The target is an archaeal protein, the MJ1316 RNA cyclic group end recognition domain-containing protein from a Thermoprotei archaeon.

Target sequence: MTCVFYKYVVFRLRDFFNKVIWDPRERPEDYVVIFLSRGAPDDREIVSLKNLIKVYHRGFEIRTESGVKYIPFHRIIRIVNIREGKIIFSSPRLDKRDDEARKG

Starting nanobody, numbered sequentially along the chain: EVQLVESGGGVVQPGGSLRLSCAASGSIFSGDQLAWYRQAPGKQRELVALILEGIYTNSADSVKGRFTISRVNAKDTVYLQMNSLRPEDTALYYCYMLREIGGVQLEYWGQGTLVTVSS

Predicted structure:
């Protein structure tokens, strides 16, 4: 019952990002996004949504020290609420780091 | 299986400092989410600080600027540096690890180390 309800709500990434940017009750600084970034250490980067600029149909823009970067939703590995310590999204395709511990 | 063992708790005066340590009996992976939680008598357990991907850290608003989580990957050890301690920081402090394997989240808790801040 509760799990089915969360599945309908949580996996609408565009709706989530729009909620973060437009709902004044949301605190963007509570959220970080870990995403696939080839060439970065471990092919991963982390950004805080306090720097979220704009939400598009299939991705979002975020301010970094090197300028504005566009990140497609399909590269998102994990979204964490850092105030509550909760993983609110985990990509079934990309969040595979635990498999490394089991490889012989 | 991972076991977490905290140490470094004790009695300290207001304004003092303590450094908590958490030793893991198994390997800590870069994707593991490490944290410190605390629970004061009669209160719910609350997140104090967390570290993601070995480098991204955040502390709860109530302790921000005073408590810092850190990690030494080579030693499978997590620390909590606690400065400017106050009586309201008195609590049992737990080391915590969240590991995700195949879509399943595994939680590991230490037994806790007591911090008492009193004159």
């Amino acid at each position: 019952m509760t799990c089915v309800f969360y599945k309908y709500v949580v996996f609408r990434l565009r709706d989530f990002f729009n909620k973060v940017i437009w709902d004044p009750r949301e605190r963007p600084e509570d959220y970080v996004v870990i995403f696939l970034s080839r060439g970065a250490p471990d092919d991963r980067e982390i950004v805080s949504l306090k720097n979220l600029i704009k939400v598009y149909h299939r991705g979002f823009e975020i301010r970094t020290e090197s300028g504005v970067k566009y990140i497609p939703f399909h590269r998102i590995i994990r979204i964490v609420n850092i105030r509550e310590g909760k993983i609110i999204f985990s990509s079934p395709r990309l969040d595979k780091r635990d498999d490394e511990a089991r490889k012989g | 299986e991972v076991q977490l063992v905290e140490s470094g708790g004790g009695v300290v005066q207001p304004g003092g400092s303590l450094r908590l340590s958490c030793a893991a009996s198994g390997s800590i992976f870069s994707g593991d989410q490490l944290a410190w939680y605390r629970q004061a008598p009669g209160k719910q357990r609350e997140l104090v600080a967390l570290i993601l991907e070995g480098i991204y850290t955040n502390s709860a608003d109530s302790v921000k600027g005073r408590f810092t989580i850190s990690r030494v990957n080579a030693k499978d050890t997590v620390y909590l540096q606690m400065n400017s301690l106050r009586p309201e920081d008195t609590a049992l402090y737990y080391c915590y690890m969240l590991r995700e394997i195949g879509g399943v989240q595994l939680e590991y808790w230490g037994q806790g180390t007591l911090v008492t801040v009193s004159s």

Every structure and binding outcome here comes from prediction, and none has been measured.

The first candidate carries G102R in the binder's CDR3, where the glycine has no steady contact with the target. By the model's reckoning, the variant binds about as well as the starting design, which remains the incumbent. The arginine finds no lasting partner either, so its length and charge appear to go unused.

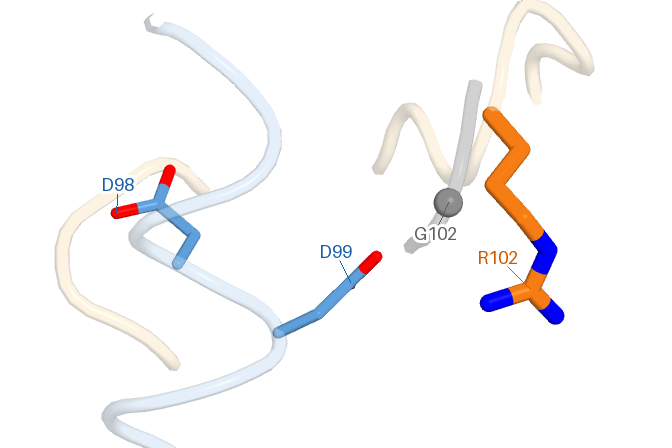
G102R is shown near target D98 and D99, with the old side chain in gray, the new one in orange and target residues in blue. Dashes in these pictures mark polar contacts in a single prediction; the text goes by what most predictions agree on, which may be fewer bonds.

The edit Q33K falls in CDR1, at a glutamine that hydrogen-bonds to the backbone of target G85. Against the target, this candidate is predicted to perform far worse than the incumbent. The model cannot place it with confidence. A neutral amide can both donate and accept hydrogen bonds, whereas lysine only donates and brings a charge that is costly to bury, which may explain the loss.

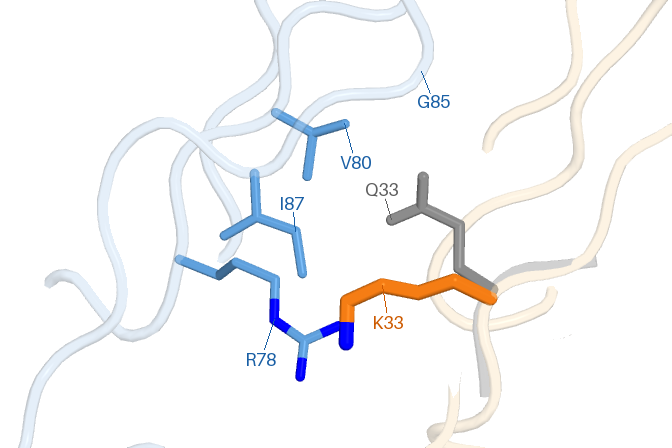
Q33K is laid onto the earlier design's pose, with target R78, V80, G85 and I87.

In CDR2, L52Y replaces a leucine that rests against target V80. The predicted change in binding is a large decrease, and no reliable binding arrangement emerges. Tyrosine is longer, more rigid and polar at its tip, so it plausibly fails to fit a space that suits a compact, branched hydrocarbon.

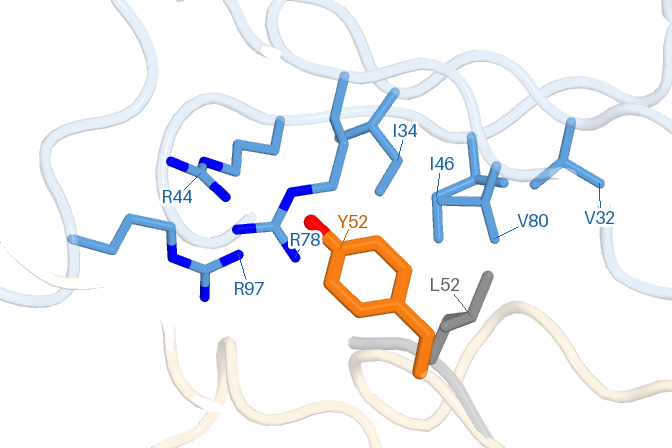
L52Y is superimposed on the earlier design's pose, with target V32, I34, R44, I46, R78, V80 and R97.

Further along CDR2, Y56K removes an aromatic ring that lies on target V32 and I46. Following this edit, predicted binding is sharply reduced, and the position of the binder becomes uncertain. These target side chains form a nonpolar patch on a β-sheet, and a flexible, charged lysine is probably a poor substitute for the broad face of a ring.

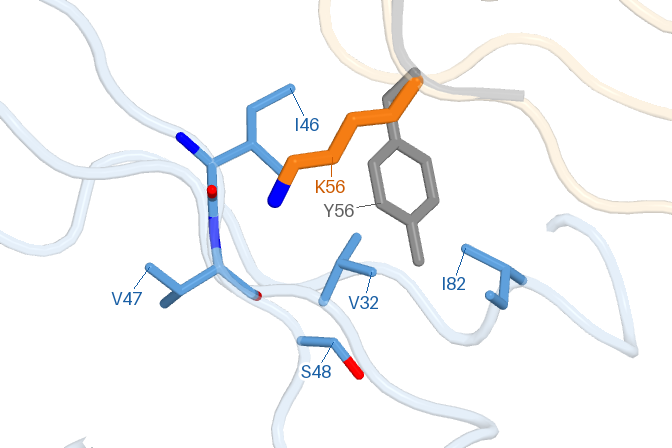
Y56K is placed on the earlier design's pose, with target V32, I46, V47, S48 and I82.

The edit G103L adds a side chain at a CDR3 glycine that has no consistent target contact. The model rates this variant a stronger binder, and it becomes the incumbent. The leucine packs against target Y8 and P92. The binder also engages the target's N-terminal segment: its V104 meets F5, its Q105 forms a hydrogen bond between backbones with V4, and its E1 touches M1. A backbone hydrogen bond from binder G31 to target R78 is lost. The gain likely comes from added nonpolar contact, perhaps helped by a less flexible loop once the glycine is gone.

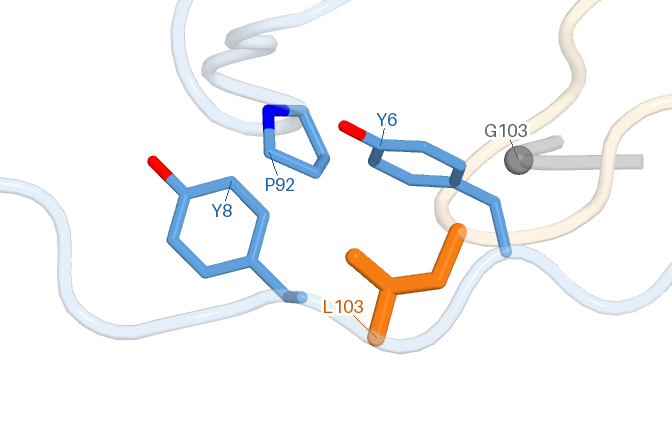
G103L is shown with target Y6, Y8 and P92.

With L103 carried forward, Y56V alters the CDR2 tyrosine, which in this incumbent covers target V32, I46 and I82. The candidate is expected to perform far worse against the target, and the model settles on no dependable pose. Valine is nonpolar but short, and probably cannot span the surface that the ring covers.

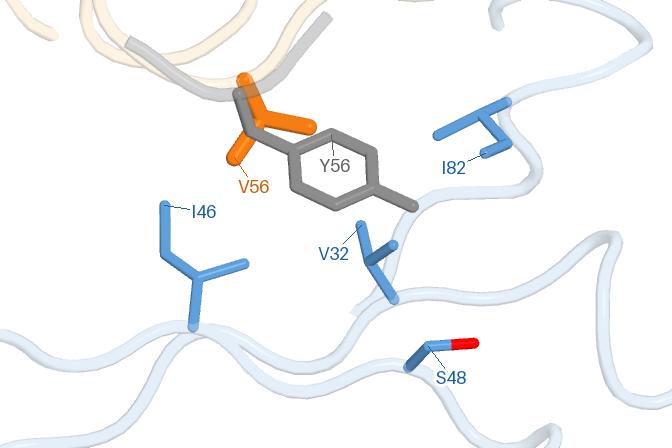
Y56V is shown with target V32, I46, S48 and I82.

The edit L52M exchanges the binder's leucine against target V80 for another hydrophobic residue of similar volume. Computed binding shows a large decrease, and the complex cannot be modelled with confidence. Methionine is unbranched and more flexible. Taken with the tyrosine result, this suggests that the site depends on leucine's particular shape as well as its nonpolar character.

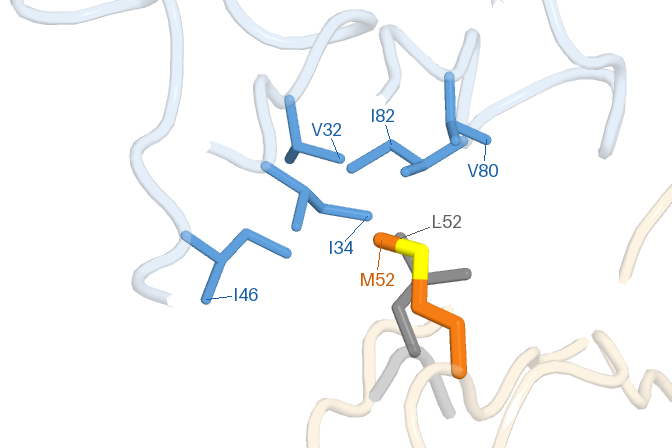
L52M is shown with target V32, I34, I46, V80 and I82.

In CDR3, Q105Y replaces a glutamine that packs against target Y6 and pairs its backbone with that of target V4. Following the edit, predicted binding is essentially unaltered, and the incumbent stays. The tyrosine pairs its backbone with target F5 instead, contacts F5, K7, I87 and S90, and hydrogen-bonds to R78 and S90. Meanwhile, binder E100 loses its own bond to S90, L103 leaves target Y8, and E1 leaves target M1. The new interactions seem to replace old ones, so a richer set of contacts at one residue need not improve the whole.

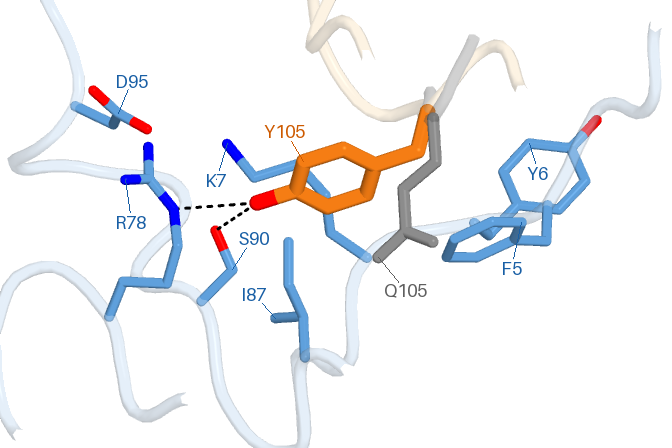
Q105Y is shown with target F5, Y6, K7, R78, I87, S90 and D95.

The neighbouring edit L106H changes a CDR3 leucine that sits against target C3. By the model's reckoning, this variant is a much weaker binder than the incumbent. The histidine only grazes target T2, C3 and V4, and binder E100 loses a salt bridge to target R78. A polar ring may pack less well here and unsettle the loop, a cost that new contacts from binder F29 and L47 do not appear to repay.

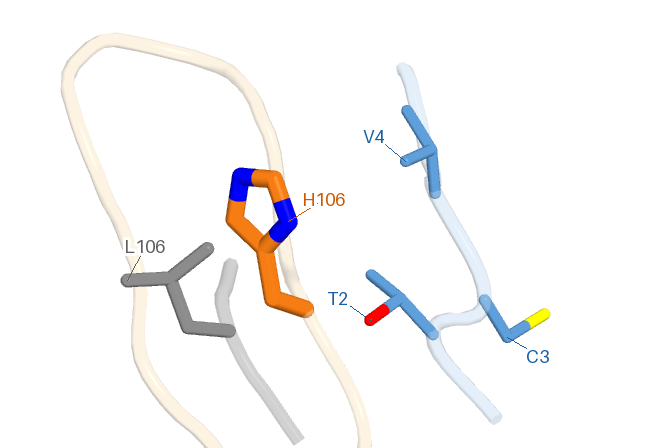
L106H is shown with target T2, C3 and V4.

The edit G31D introduces a carboxylate in CDR1, at a glycine with no stable target contact in the incumbent. Against the target, the candidate is predicted to perform better, and it takes over as incumbent. The aspartate forms salt bridges with target R44, R97 and R102. Next to it, binder S30 gains hydrogen bonds to the backbone of target R102, and binder S27 meets target K103. Attraction to this arginine cluster probably outweighs both the nearby negative charge of target D95 and the loss of contact between binder L103 and target Y8.

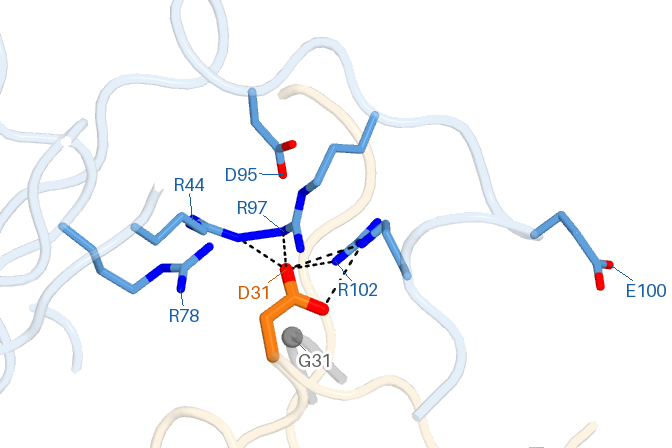
G31D is shown with target R44, R78, D95, R97, E100 and R102.

On the design that now holds D31 and L103, Y56L puts an aliphatic residue in place of the ring lying over target V32 and I46. The predicted effect on binding is a large decrease. Leucine still touches both target residues, so the identity of the partners does not explain the drop. One possibility is that a flat ring covers them more fully, or supports the shape of CDR2, in a way that leucine cannot.

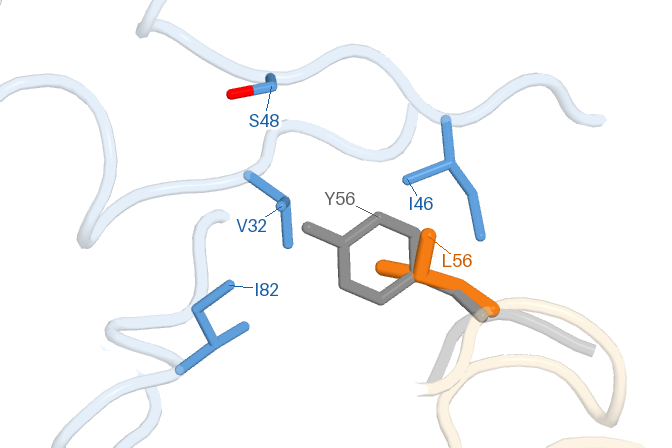
Y56L is shown with target V32, I46, S48 and I82.

The edit Y56R offers the same target residues, V32 and I46, a long side chain with a planar tip in place of tyrosine. Following this edit, modelled binding is greatly reduced, and no trustworthy pose is found. Arginine has reach, but it brings a charge to a nonpolar patch. Lysine, valine, leucine and arginine all lack an aromatic ring, which is the simplest reading of their shared outcome.

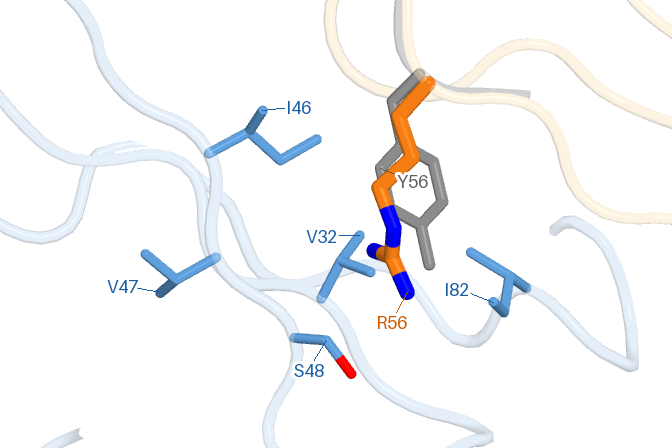
Y56R is laid onto the earlier design's pose, with target V32, I46, V47, S48 and I82.

In CDR3, R99G removes the side chain of a binder arginine that only brushes target R102. The model judges the variant a far weaker binder than the incumbent and cannot position it reliably. So slight a contact hardly accounts for so large an effect. The arginine may instead help to hold the binder's loops in shape, a role that glycine could not fill.

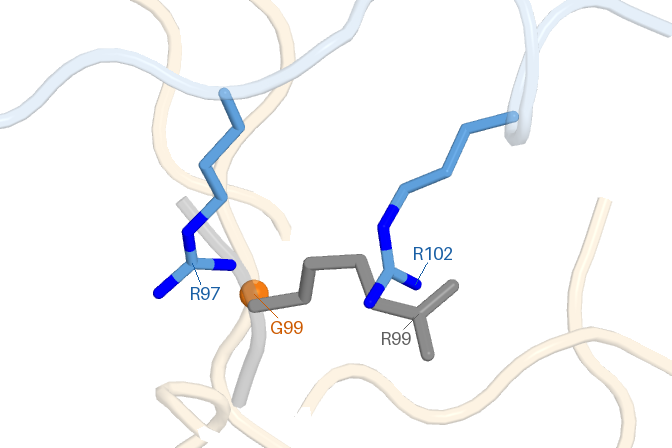
R99G is shown with target R97 and R102.

The edit N58V replaces a CDR2 asparagine that leans on target I82. This candidate is predicted to perform far worse against the target. Although more hydrophobic, the valine makes only marginal contact with I82, and the binder shifts. Binder Q33 loses its hydrogen bond to target G85 and meets I87 instead, while binder Y37 gains a bond to the backbone of target I82. Valine branches close to the backbone and has no polar group, and either feature could disturb the local fit.

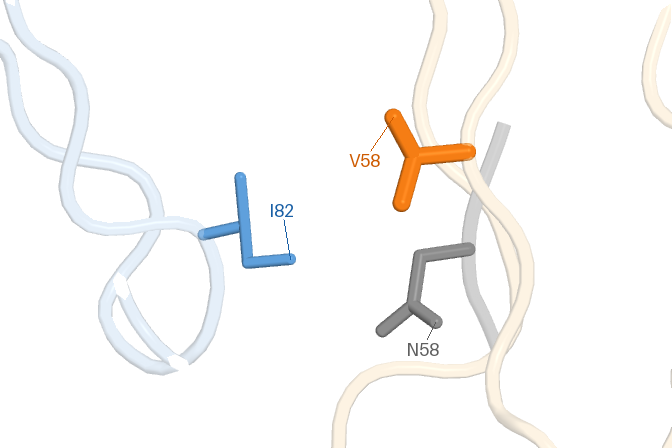
N58V is shown with target I82.

With R99M, the binder's arginine at the fringe of target R102 becomes a long, uncharged residue. Computed binding falls by a large margin. The methionine does pack against target R102, and binder D32 gains a salt bridge to it. However, binder S30 loses its hydrogen bonds to the R102 backbone, and binder S27 parts from target K103. Together with the glycine result, this suggests that the arginine's charged head helps to organize the loops around the target's C-terminal segment.

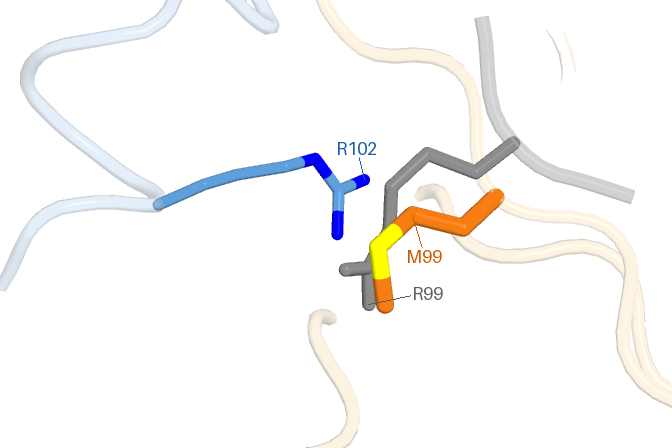
R99M is shown with target R102.

The edit N58H places an imidazole ring where the binder's asparagine contacts target I82. Following the edit, predicted binding is about the same, and the incumbent is kept. Histidine preserves the I82 contact, and framework residue L47 picks up target R83. Unlike valine, histidine shares asparagine's flat, polar end and unbranched β-carbon, which may be why it is tolerated.

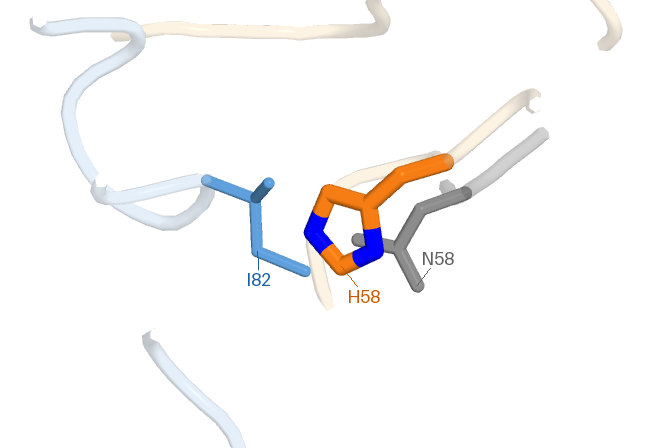
N58H is shown with target I82.

In CDR1, D31K reverses the charge of the aspartate that bridges to target R44, R97 and R102 and lies near target D95. By the model's reckoning, this variant is a weaker binder than the incumbent. The salt bridges disappear, and the lysine lies against target R44, positive beside positive. The pose shifts, and binder S30 and E100 lose their hydrogen bonds to target R102. The result supports the inference that negative charge is what makes position 31 useful.

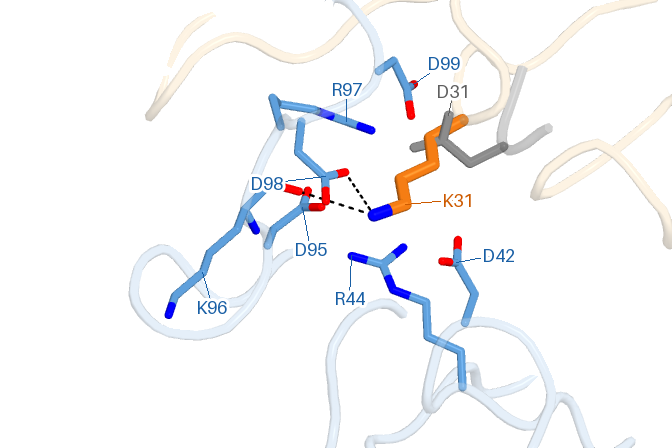
D31K is shown with target D42, R44, D95, K96, R97, D98 and D99.

The adjacent edit S30E replaces a serine that hydrogen-bonds to the backbone of target R102 through both its side chain and its own backbone. Against the target, the candidate is expected to perform worse than the incumbent. Those bonds are lost, as is the contact between binder S27 and target K103, and the glutamate ends up close to target D42. Charge preference thus appears very local: an acid suits position 31, but one residue away it seems to meet repulsion and displace a useful hydroxyl.

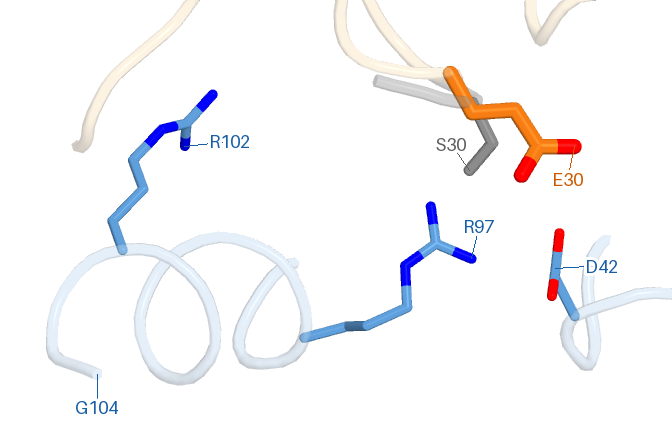
S30E is shown with target D42, R97, R102 and G104.

The edit I55Y changes a CDR2 isoleucine that makes no sustained contact with the target. The predicted change in binding is an increase, and this candidate becomes the incumbent. The tyrosine reaches target I46, which binder Y56 also contacts. Elsewhere, the backbone of binder D31 gains a hydrogen bond to target R78, and binder L47 meets target R83. The longer aromatic side chain probably extends the binder's cover of the nonpolar sheet surface while leaving existing anchors in place.

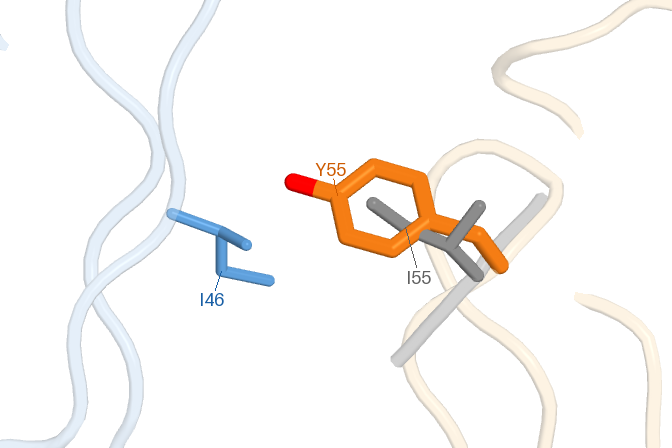
I55Y is shown with target I46.

The best design overall combines G103L, G31D and I55Y. It is predicted to bind far better than the starting nanobody, and its interface is modelled with confidence. Each retained edit occupies a position that previously had no steady target contact.

Final sequence: EVQLVESGGGVVQPGGSLRLSCAASGSIFSDDQLAWYRQAPGKQRELVALILEGYYTNSADSVKGRFTISRVNAKDTVYLQMNSLRPEDTALYYCYMLREIGLVQLEYWGQGTLVTVSS

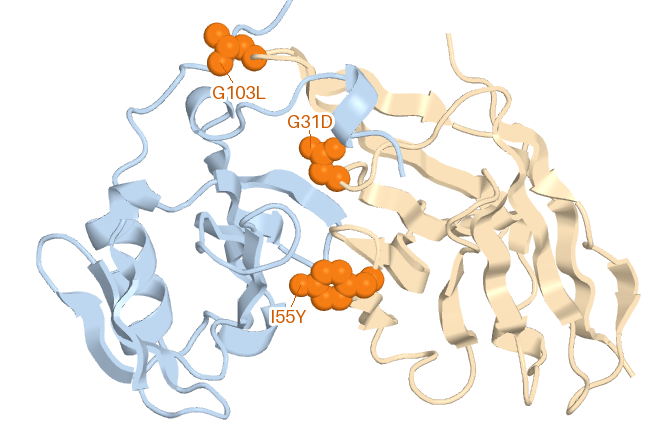
The whole final complex is shown with the target in pale blue, the binder in pale orange and the side chains that differ from the start as orange spheres.

The predictions favor a binder that covers the target's nonpolar strand residues V32, I46, V80 and I82 with closely fitting side chains. In this nanobody, that means tyrosines at 55 and 56, leucine at 52, and asparagine or histidine at 58. Beside that patch, they favor acids facing the target's arginines. In the final model, binder D31 pairs with R78, R97 and R102, and the untested E53 and E100 add salt bridges to the same basic region.

Around this core, the predictions favor keeping the binder's Q33 for the backbone of target G85, its S30 for the backbone of target R102, and its R99 despite scant direct contact. Leucines suit CDR3 positions 103, against target P92, and 106, while positions 102 and 105 tolerate the edits tried without gain. The choices to avoid are positive charge at binder positions 31, 33 or 56, an acid at 30, a non-aromatic residue at 56, and reshaping well-seated side chains such as L52 and N58 on the basis of hydrophobicity alone.